Nanobody design against a bacterial RNA-binding S4 domain-containing protein

The surface this nanobody covers on its target, a bacterial RNA-binding S4 domain-containing protein, spans a loop, a short helix and the edge of a strand. It offers a hydrophobic patch, exposed backbone groups and several glutamates. All structures and outcomes here are computed by a model, and none is measured.

Target: MVETSGPAIRLDKWLWHARFVKTRGLGADYAERGRVRLNGQPALKAHQNIRIGDVLTLGFGPKPRVVRVLGLGERRGPAPEAQMLYEDITPAG

Starting nanobody: QVQLQESGGGLVQPGGSLRLSCAASGTIFRILVMGWYRQAPGKERELVASITYSGRTLYAESVEGRFTISRDNVKNTLYLQMNSLKPEDTAMYYCRDMTYNSWGQGTQVTVSS

This is the structural model for those sequences.
Amino acid sequence: MVETSGPAIRLDKWLWHARFVKTRGLGADYAERGRVRLNGQPALKAHQNIRIGDVLTLGFGPKPRVVRVLGLGERRGPAPEAQMLYEDITPAG
Amino acid sequence: QVQLQESGGGLVQPGGSLRLSCAASGTIFRILVMGWYRQAPGKERELVASITYSGRTLYAESVEGRFTISRDNVKNTLYLQMNSLKPEDTAMYYCRDMTYNSWGQGTQVTVSS
Repeated sequence: MVETSGPAIRLDKWLWHARFVKTRGLGADYAERGRVRLNGQPALKAHQNIRIGDVLTLGFGPKPRVVRVLGLGERRGPAPEAQMLYEDITPAG
Repeated sequence: QVQLQESGGGLVQPGGSLRLSCAASGTIFRILVMGWYRQAPGKERELVASITYSGRTLYAESVEGRFTISRDNVKNTLYLQMNSLKPEDTAMYYCRDMTYNSWGQGTQVTVSS
């Protein structure tokens, strides 16, 4: 395994911190069902590491959301705190 | 390892102003999402204001219009300008690197007549 510099967080944990899912288990389930892309590729491992600057495509509703990871998060905080963990870069409709 | 050191707290009368500073070292400051949190006795720590690397800001409703967060990427310093201070703003204020989850030691703000 090639060592990756810099801190990382598991995808399922980050989705929970950022309030895209209500539980880590749901985050893992969505990834296994192909609803998450990491930097344009399907995230086939729910516990895959993500890092600052990664781009996630989230197919959790009728329209996909595209977000850039800005923070790893320390906890699942209130919604205002959670929204600072990412930049929503979803193309305007 | 990000190291954060707050300063600028103190005792101030209601209606007064204070400016908090947070000096950052040991990291690339310009890429960080930075925030100010506060914790009053017996309460949970709450987000007061935050600013992304691109300058997007967010304020708690209780402070919007009175507090201004800003950053100086040359001096690696985060600021919180606090105007029209109220007794309920009394708390320990913490600087936080929200990108990599580092915290400062805190600076006390006391608003009392």

Numbering runs sequentially along each chain, with no antibody scheme. At the start, the binder's CDR1 and CDR2 rest on the target's L70 and M84, its CDR3 follows the target loop from L70 to E74, and its framework reaches the target's E74 and E81. Each round edits the current lead, initially this starting design.

Round 1. Y to Q at position 53 and L to R at position 58, both in CDR2, give no predicted change. The binder's Q53 only grazes the target's L70, where tyrosine had packed. R58 keeps leucine's contacts with the target's P80 and M84 and adds a hydrogen bond to Q83. The new bond may offset the lost packing, and neither edit is kept.

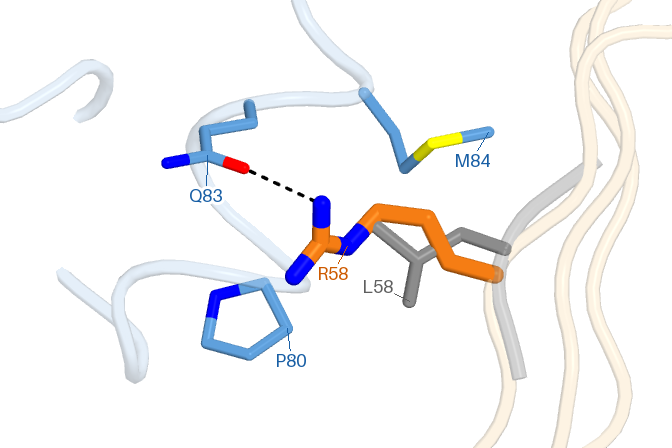
L to R at position 58 near the target's P80, Q83 and M84, with the old side chain gray, the new one orange and target residues blue. The close-ups each come from a single predicted structure, whose polar contacts are dashed; the description keeps to bonds found in a majority of the models.

Round 2. L to V at position 58 and N to G at position 101, in CDR3, bring a predicted gain. Valine still meets the target's M84 but no longer reaches P80, while glycine gives up asparagine's hydrogen bond to the backbone of the target's G73. The contacts mostly shrink, so they do not explain the gain. Both edits enter the current lead.

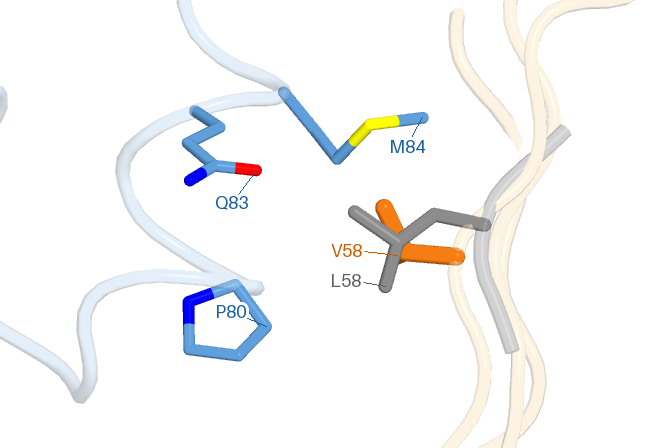
L to V at position 58, with the target's P80, Q83 and M84.

Round 3. With S to T at position 50 in CDR2 and R to K at position 96 in CDR3, the predicted loss is large. Threonine lies against the target's M84, as serine did. Arginine's broad charged tip had bridged the target's E74 and E81, whereas lysine pairs only with E74. Either the missing bridge or threonine's extra bulk could matter, and both edits are dropped.

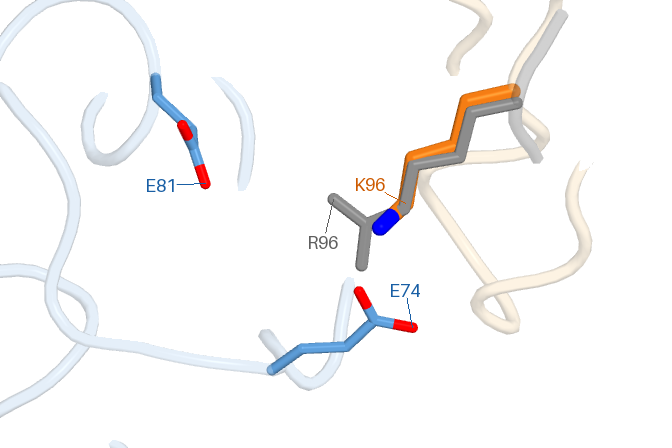
R to K at position 96, with the target's E74 and E81.

Round 4. Y replaces R in CDR2 in the single edit R to Y at position 56, for a large predicted loss. The binder's arginine had donated hydrogen bonds to the backbone of the target's Q83 and Y86, and without it the model cannot place the nanobody reliably. A rigid ring probably cannot reach backbone oxygens as a long, flexible donor can. Arginine stays.

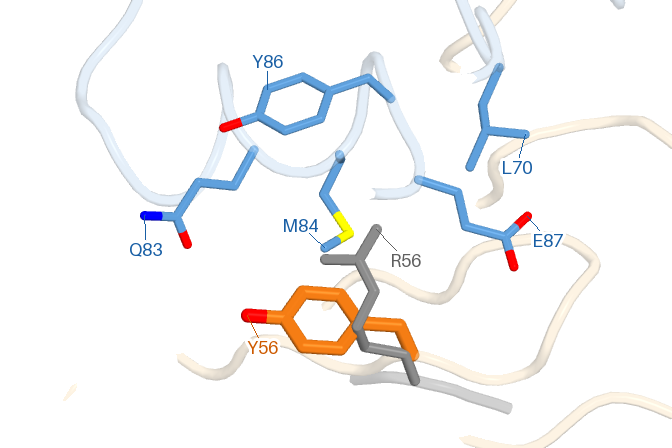
R to Y at position 56, with the target's Q83, M84, Y86 and E87.

Round 5. A predicted gain follows F to Y at position 29, in CDR1. Neither ring makes a consistent contact with the target. Elsewhere, the binder's L32 takes up packing on the target's L70 as the binder's Y53 lets go, so the added hydroxyl may act indirectly, through how the loops sit. Y29 joins the current lead.

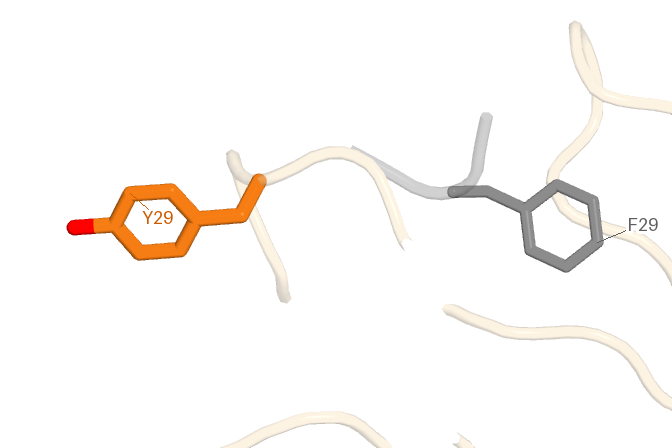
F to Y at position 29, with the old binder laid onto the new pose and no target residue close enough to draw.

Round 6. T to S at position 99, in CDR3, leaves the prediction about level. Serine lacks the methyl group and loses the packing on the target's I52, but it keeps the hydrogen bond to the backbone of L70 and the backbone pairing with L72. Those bonds seem to matter more than the packing. The current lead retains threonine.

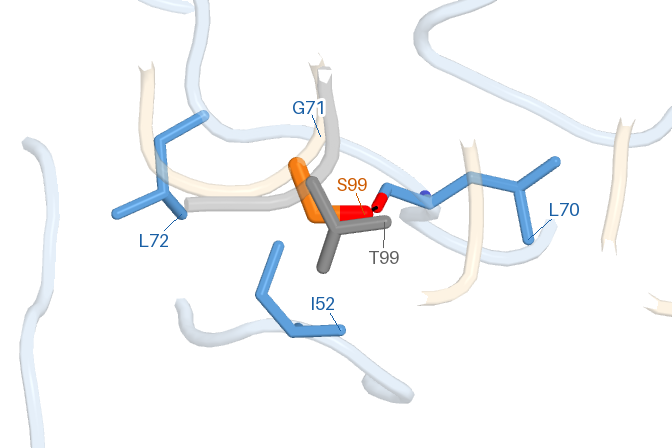
T to S at position 99, with the target's I52, L70, G71 and L72.

Round 7. R to D at position 56 and G to D at position 101 produce a large predicted loss. The binder's R56 had bonded to the backbone of the target's Y86 and formed a salt bridge with E87, while the binder's G101 sat just within reach of the target's E74. The variant has no dependable pose. Each edit puts a negative charge near a glutamate, so repulsion is plausible, and both are discarded.

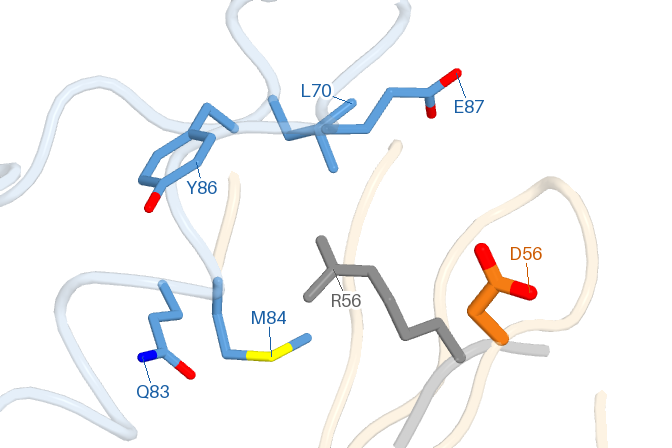
R to D at position 56, with the target's Q83, Y86 and E87.

Round 8. L to Y at position 32, in CDR1, and R to L at position 96 make little predicted difference. Tyrosine covers the target's I52 and L70 as leucine did. At position 96, leucine forfeits the salt bridges to the target's E74 and E81. Unless the tyrosine compensates, these bridges are less important than they look, which shifts suspicion in round 3 toward the threonine. The current lead stands.

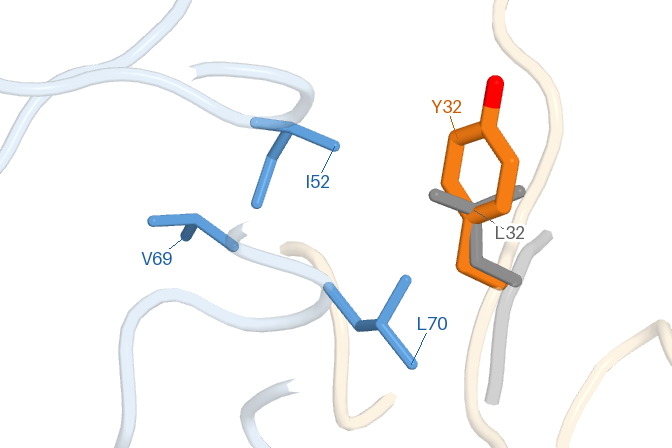
L to Y at position 32, with the target's I52, V69 and L70.

Round 9. The prediction holds steady for S to R at position 54, in CDR2. Neither side chain settles against the target, although the binder's R56 regains its bond to the backbone of the target's Q83. A positive charge near an acidic surface apparently adds little without a partner of its own. The edit is not kept.

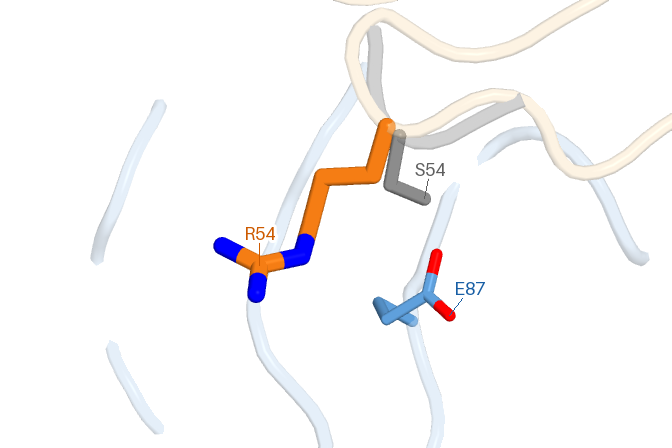
S to R at position 54, with the target's E87.

Round 10. Y to F at position 53 is neutral in the prediction. In the current lead this tyrosine has no lasting hold on the target, and phenylalanine finds none either, so removing the hydroxyl breaks no interface bond. Tyrosine remains.

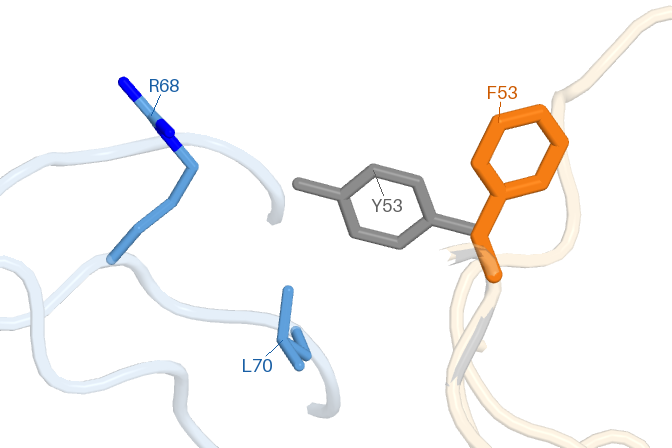
Y to F at position 53, with the target's R68 and L70.

Round 11. Three CDR3 edits, R to G at position 96, M to R at position 98 and T to H at position 99, cause a large predicted loss. The old residues supplied salt bridges to the target's E74 and E81, light contact around M84, and backbone bonds to L70 and L72. The model now finds no convincing arrangement. Two bulky polar groups and a flexible glycine may upset the loop's fit, but no single edit can be blamed, and all are dropped.

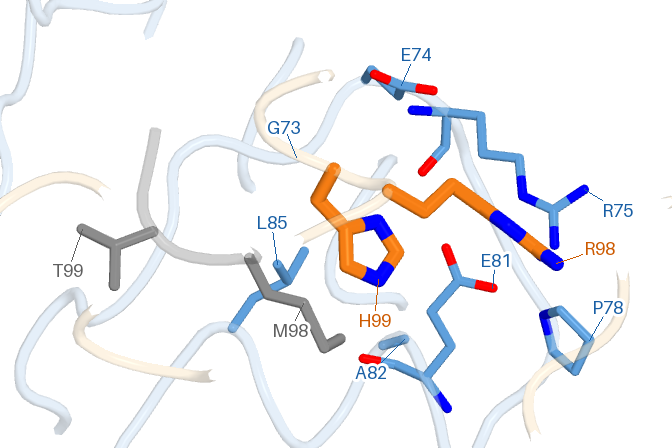
M to R at position 98 and T to H at position 99, laid onto the earlier pose near the target's E74, E81 and L85.

Round 12. R to Y at position 56, now on the lead carrying Y29, again gives a large predicted loss. Here arginine had engaged the backbone of the target's Y86 and the charge of E87, and with tyrosine the pose is once more uncertain. The same single edit has this effect in two backgrounds, which argues strongly for keeping arginine.

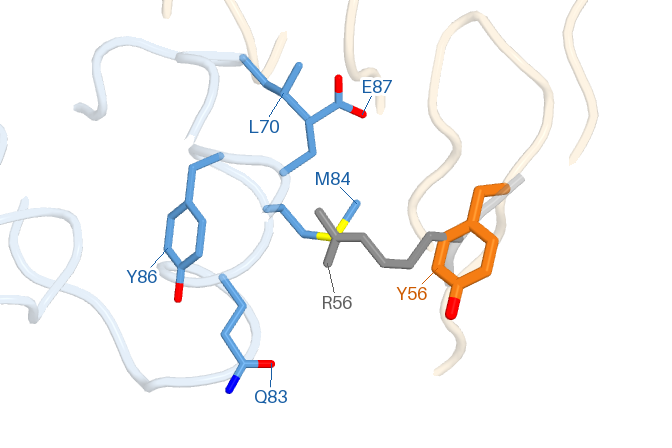
R to Y at position 56, with the target's M84, Y86 and E87.

Round 13. A large predicted loss comes from V to Q at position 33 in CDR1, S to N at position 54 and V to A at position 58. The binder's V33 had packed on the target's L70 and M84, and its V58 on the target's Q83 and M84; its S54 had no stable partner. No trustworthy pose emerges. Making one valine polar and shrinking the other probably uncovers the hydrophobic patch, though the effects cannot be separated. None is kept.

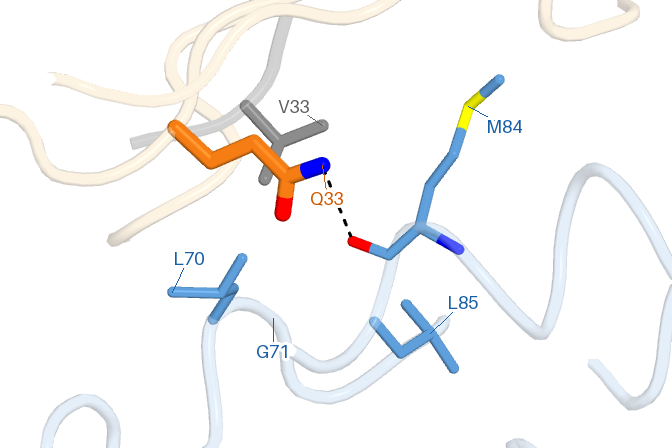
V to Q at position 33, with the target's L70, G71, M84 and L85.

Round 14. L to M at position 32, V to P at position 58 and G to N at position 101 yield a predicted gain. Methionine keeps the target's L70 but releases I52, and proline keeps M84 but releases Q83. The restored asparagine bonds to the backbone of the target's G73 and packs on G73 and E74. The binder's Y29 now reaches the target's G6 and P7, and the binder's S54 bonds to the target's E87 as the salt bridge from R56 disappears. The wider footprint may explain the gain, which belongs to the set as a whole. All three enter the current lead.

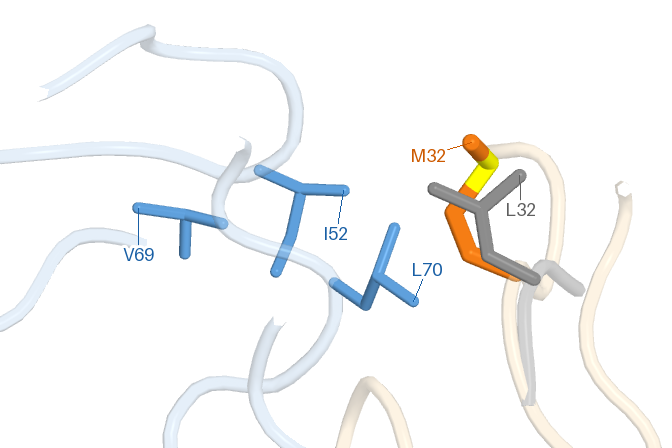
L to M at position 32, with the target's I52, V69 and L70.

Round 15. For M to V at position 32 with N to Y at position 101, the result is a large predicted loss. The binder had used these positions to pack on the target's L70 and bond to G73, and the variant cannot be placed with confidence. Valine may be too short where leucine, tyrosine and methionine all reach, or the new ring may crowd the target's loop. Both edits are set aside.

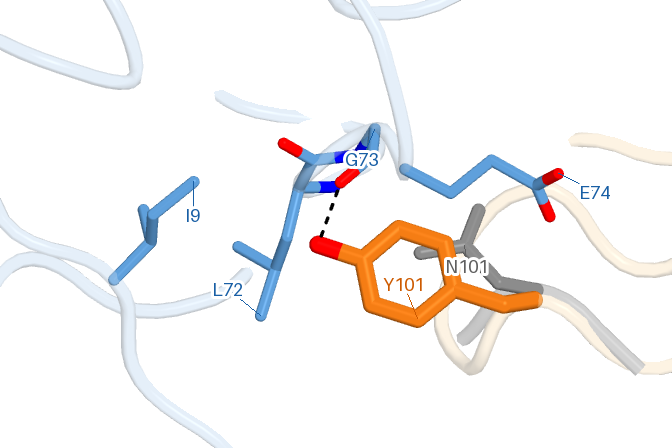
N to Y at position 101, with the target's L72, G73 and E74.

Round 16. S to G at position 50 and R to F at position 56 lead to a large predicted loss. Glycine scarcely meets the target's M84, and phenylalanine keeps neither arginine's packing on M84 nor its bond to the backbone of Y86. The binder's S54 also loses the target's E87. This fits the earlier replacements of arginine, although glycine may contribute. The current lead is unchanged.

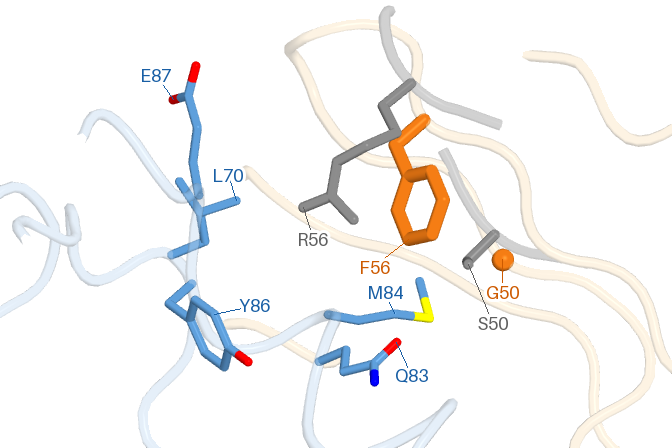
S to G at position 50 and R to F at position 56, with the target's M84, Y86 and E87.

Round 17. M to L at position 32, Y to H at position 53 and R to K at position 96 amount to no predicted change. Leucine recovers contact with the target's I52. Histidine loses the hydrogen bonds that tyrosine makes in this lead to the target's R68 and E87, and lysine pairs with E74 alone. Lysine is thus tolerated in this combination, again suggesting that the bridge to E81 is dispensable. The edits are not carried forward.

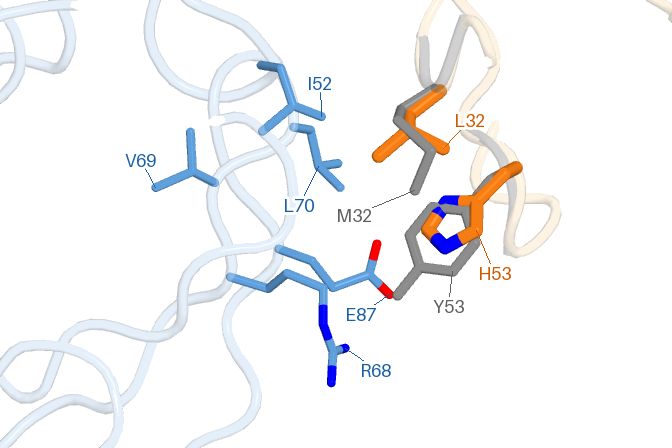
M to L at position 32 and Y to H at position 53, with the target's I52, R68, L70 and E87.

Round 18. Y to S at position 29, Y to I at position 100 in CDR3 and N to G at position 101 incur a large predicted loss. Serine leaves the target's G6 and P7, isoleucine keeps P7 but misses I52 and L72, and glycine gives up the bond to G73. The binder's framework residues Y37 and L47 also release the target's E81. Since earlier leads carried G101, losing the two broad rings is the likelier cause. All three edits are dropped.

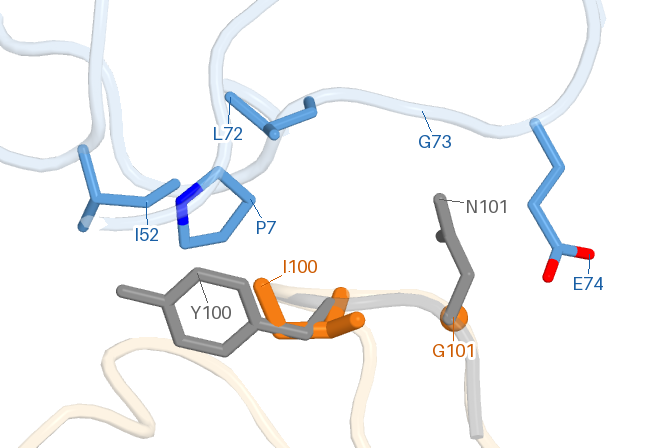
Y to I at position 100 and N to G at position 101, with the target's P7, I52, L72 and G73.

The best design is the lead from round 14, a large predicted gain over the start with a confidently modelled interface. It differs from the start at the binder's Y29, M32 and P58, position 101 having returned to asparagine.

Final nanobody: QVQLQESGGGLVQPGGSLRLSCAASGTIYRIMVMGWYRQAPGKERELVASITYSGRTPYAESVEGRFTISRDNVKNTLYLQMNSLKPEDTAMYYCRDMTYNSWGQGTQVTVSS

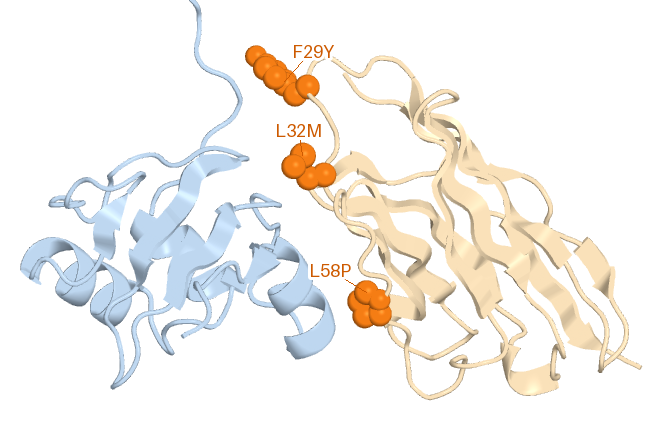
The final complex, with the target pale blue, the binder pale orange and side chains that differ from the start as orange spheres.

The predictions most clearly favor arginine at binder position 56, donating a hydrogen bond to the backbone of the target's Y86. They also favor nonpolar cover for the target's L70 and M84, from a long side chain at binder position 32 and compact ones at 33 and 58, with serine at 50. Along the target's loop, they favor threonine or serine at binder position 99 and asparagine or glycine at 101. Tyrosines at binder positions 29 and 100 appear to suit the surface around the target's P7, while positions 53, 54 and 96 tolerate some variation.

The predictions argue against aromatic or acidic residues at binder position 56. Less firmly, because these edits came in combinations, they disfavor a polar residue at 33, resizing 50, bulky polar groups at 98 and 99, a ring or negative charge at 101, and trimming the two tyrosines.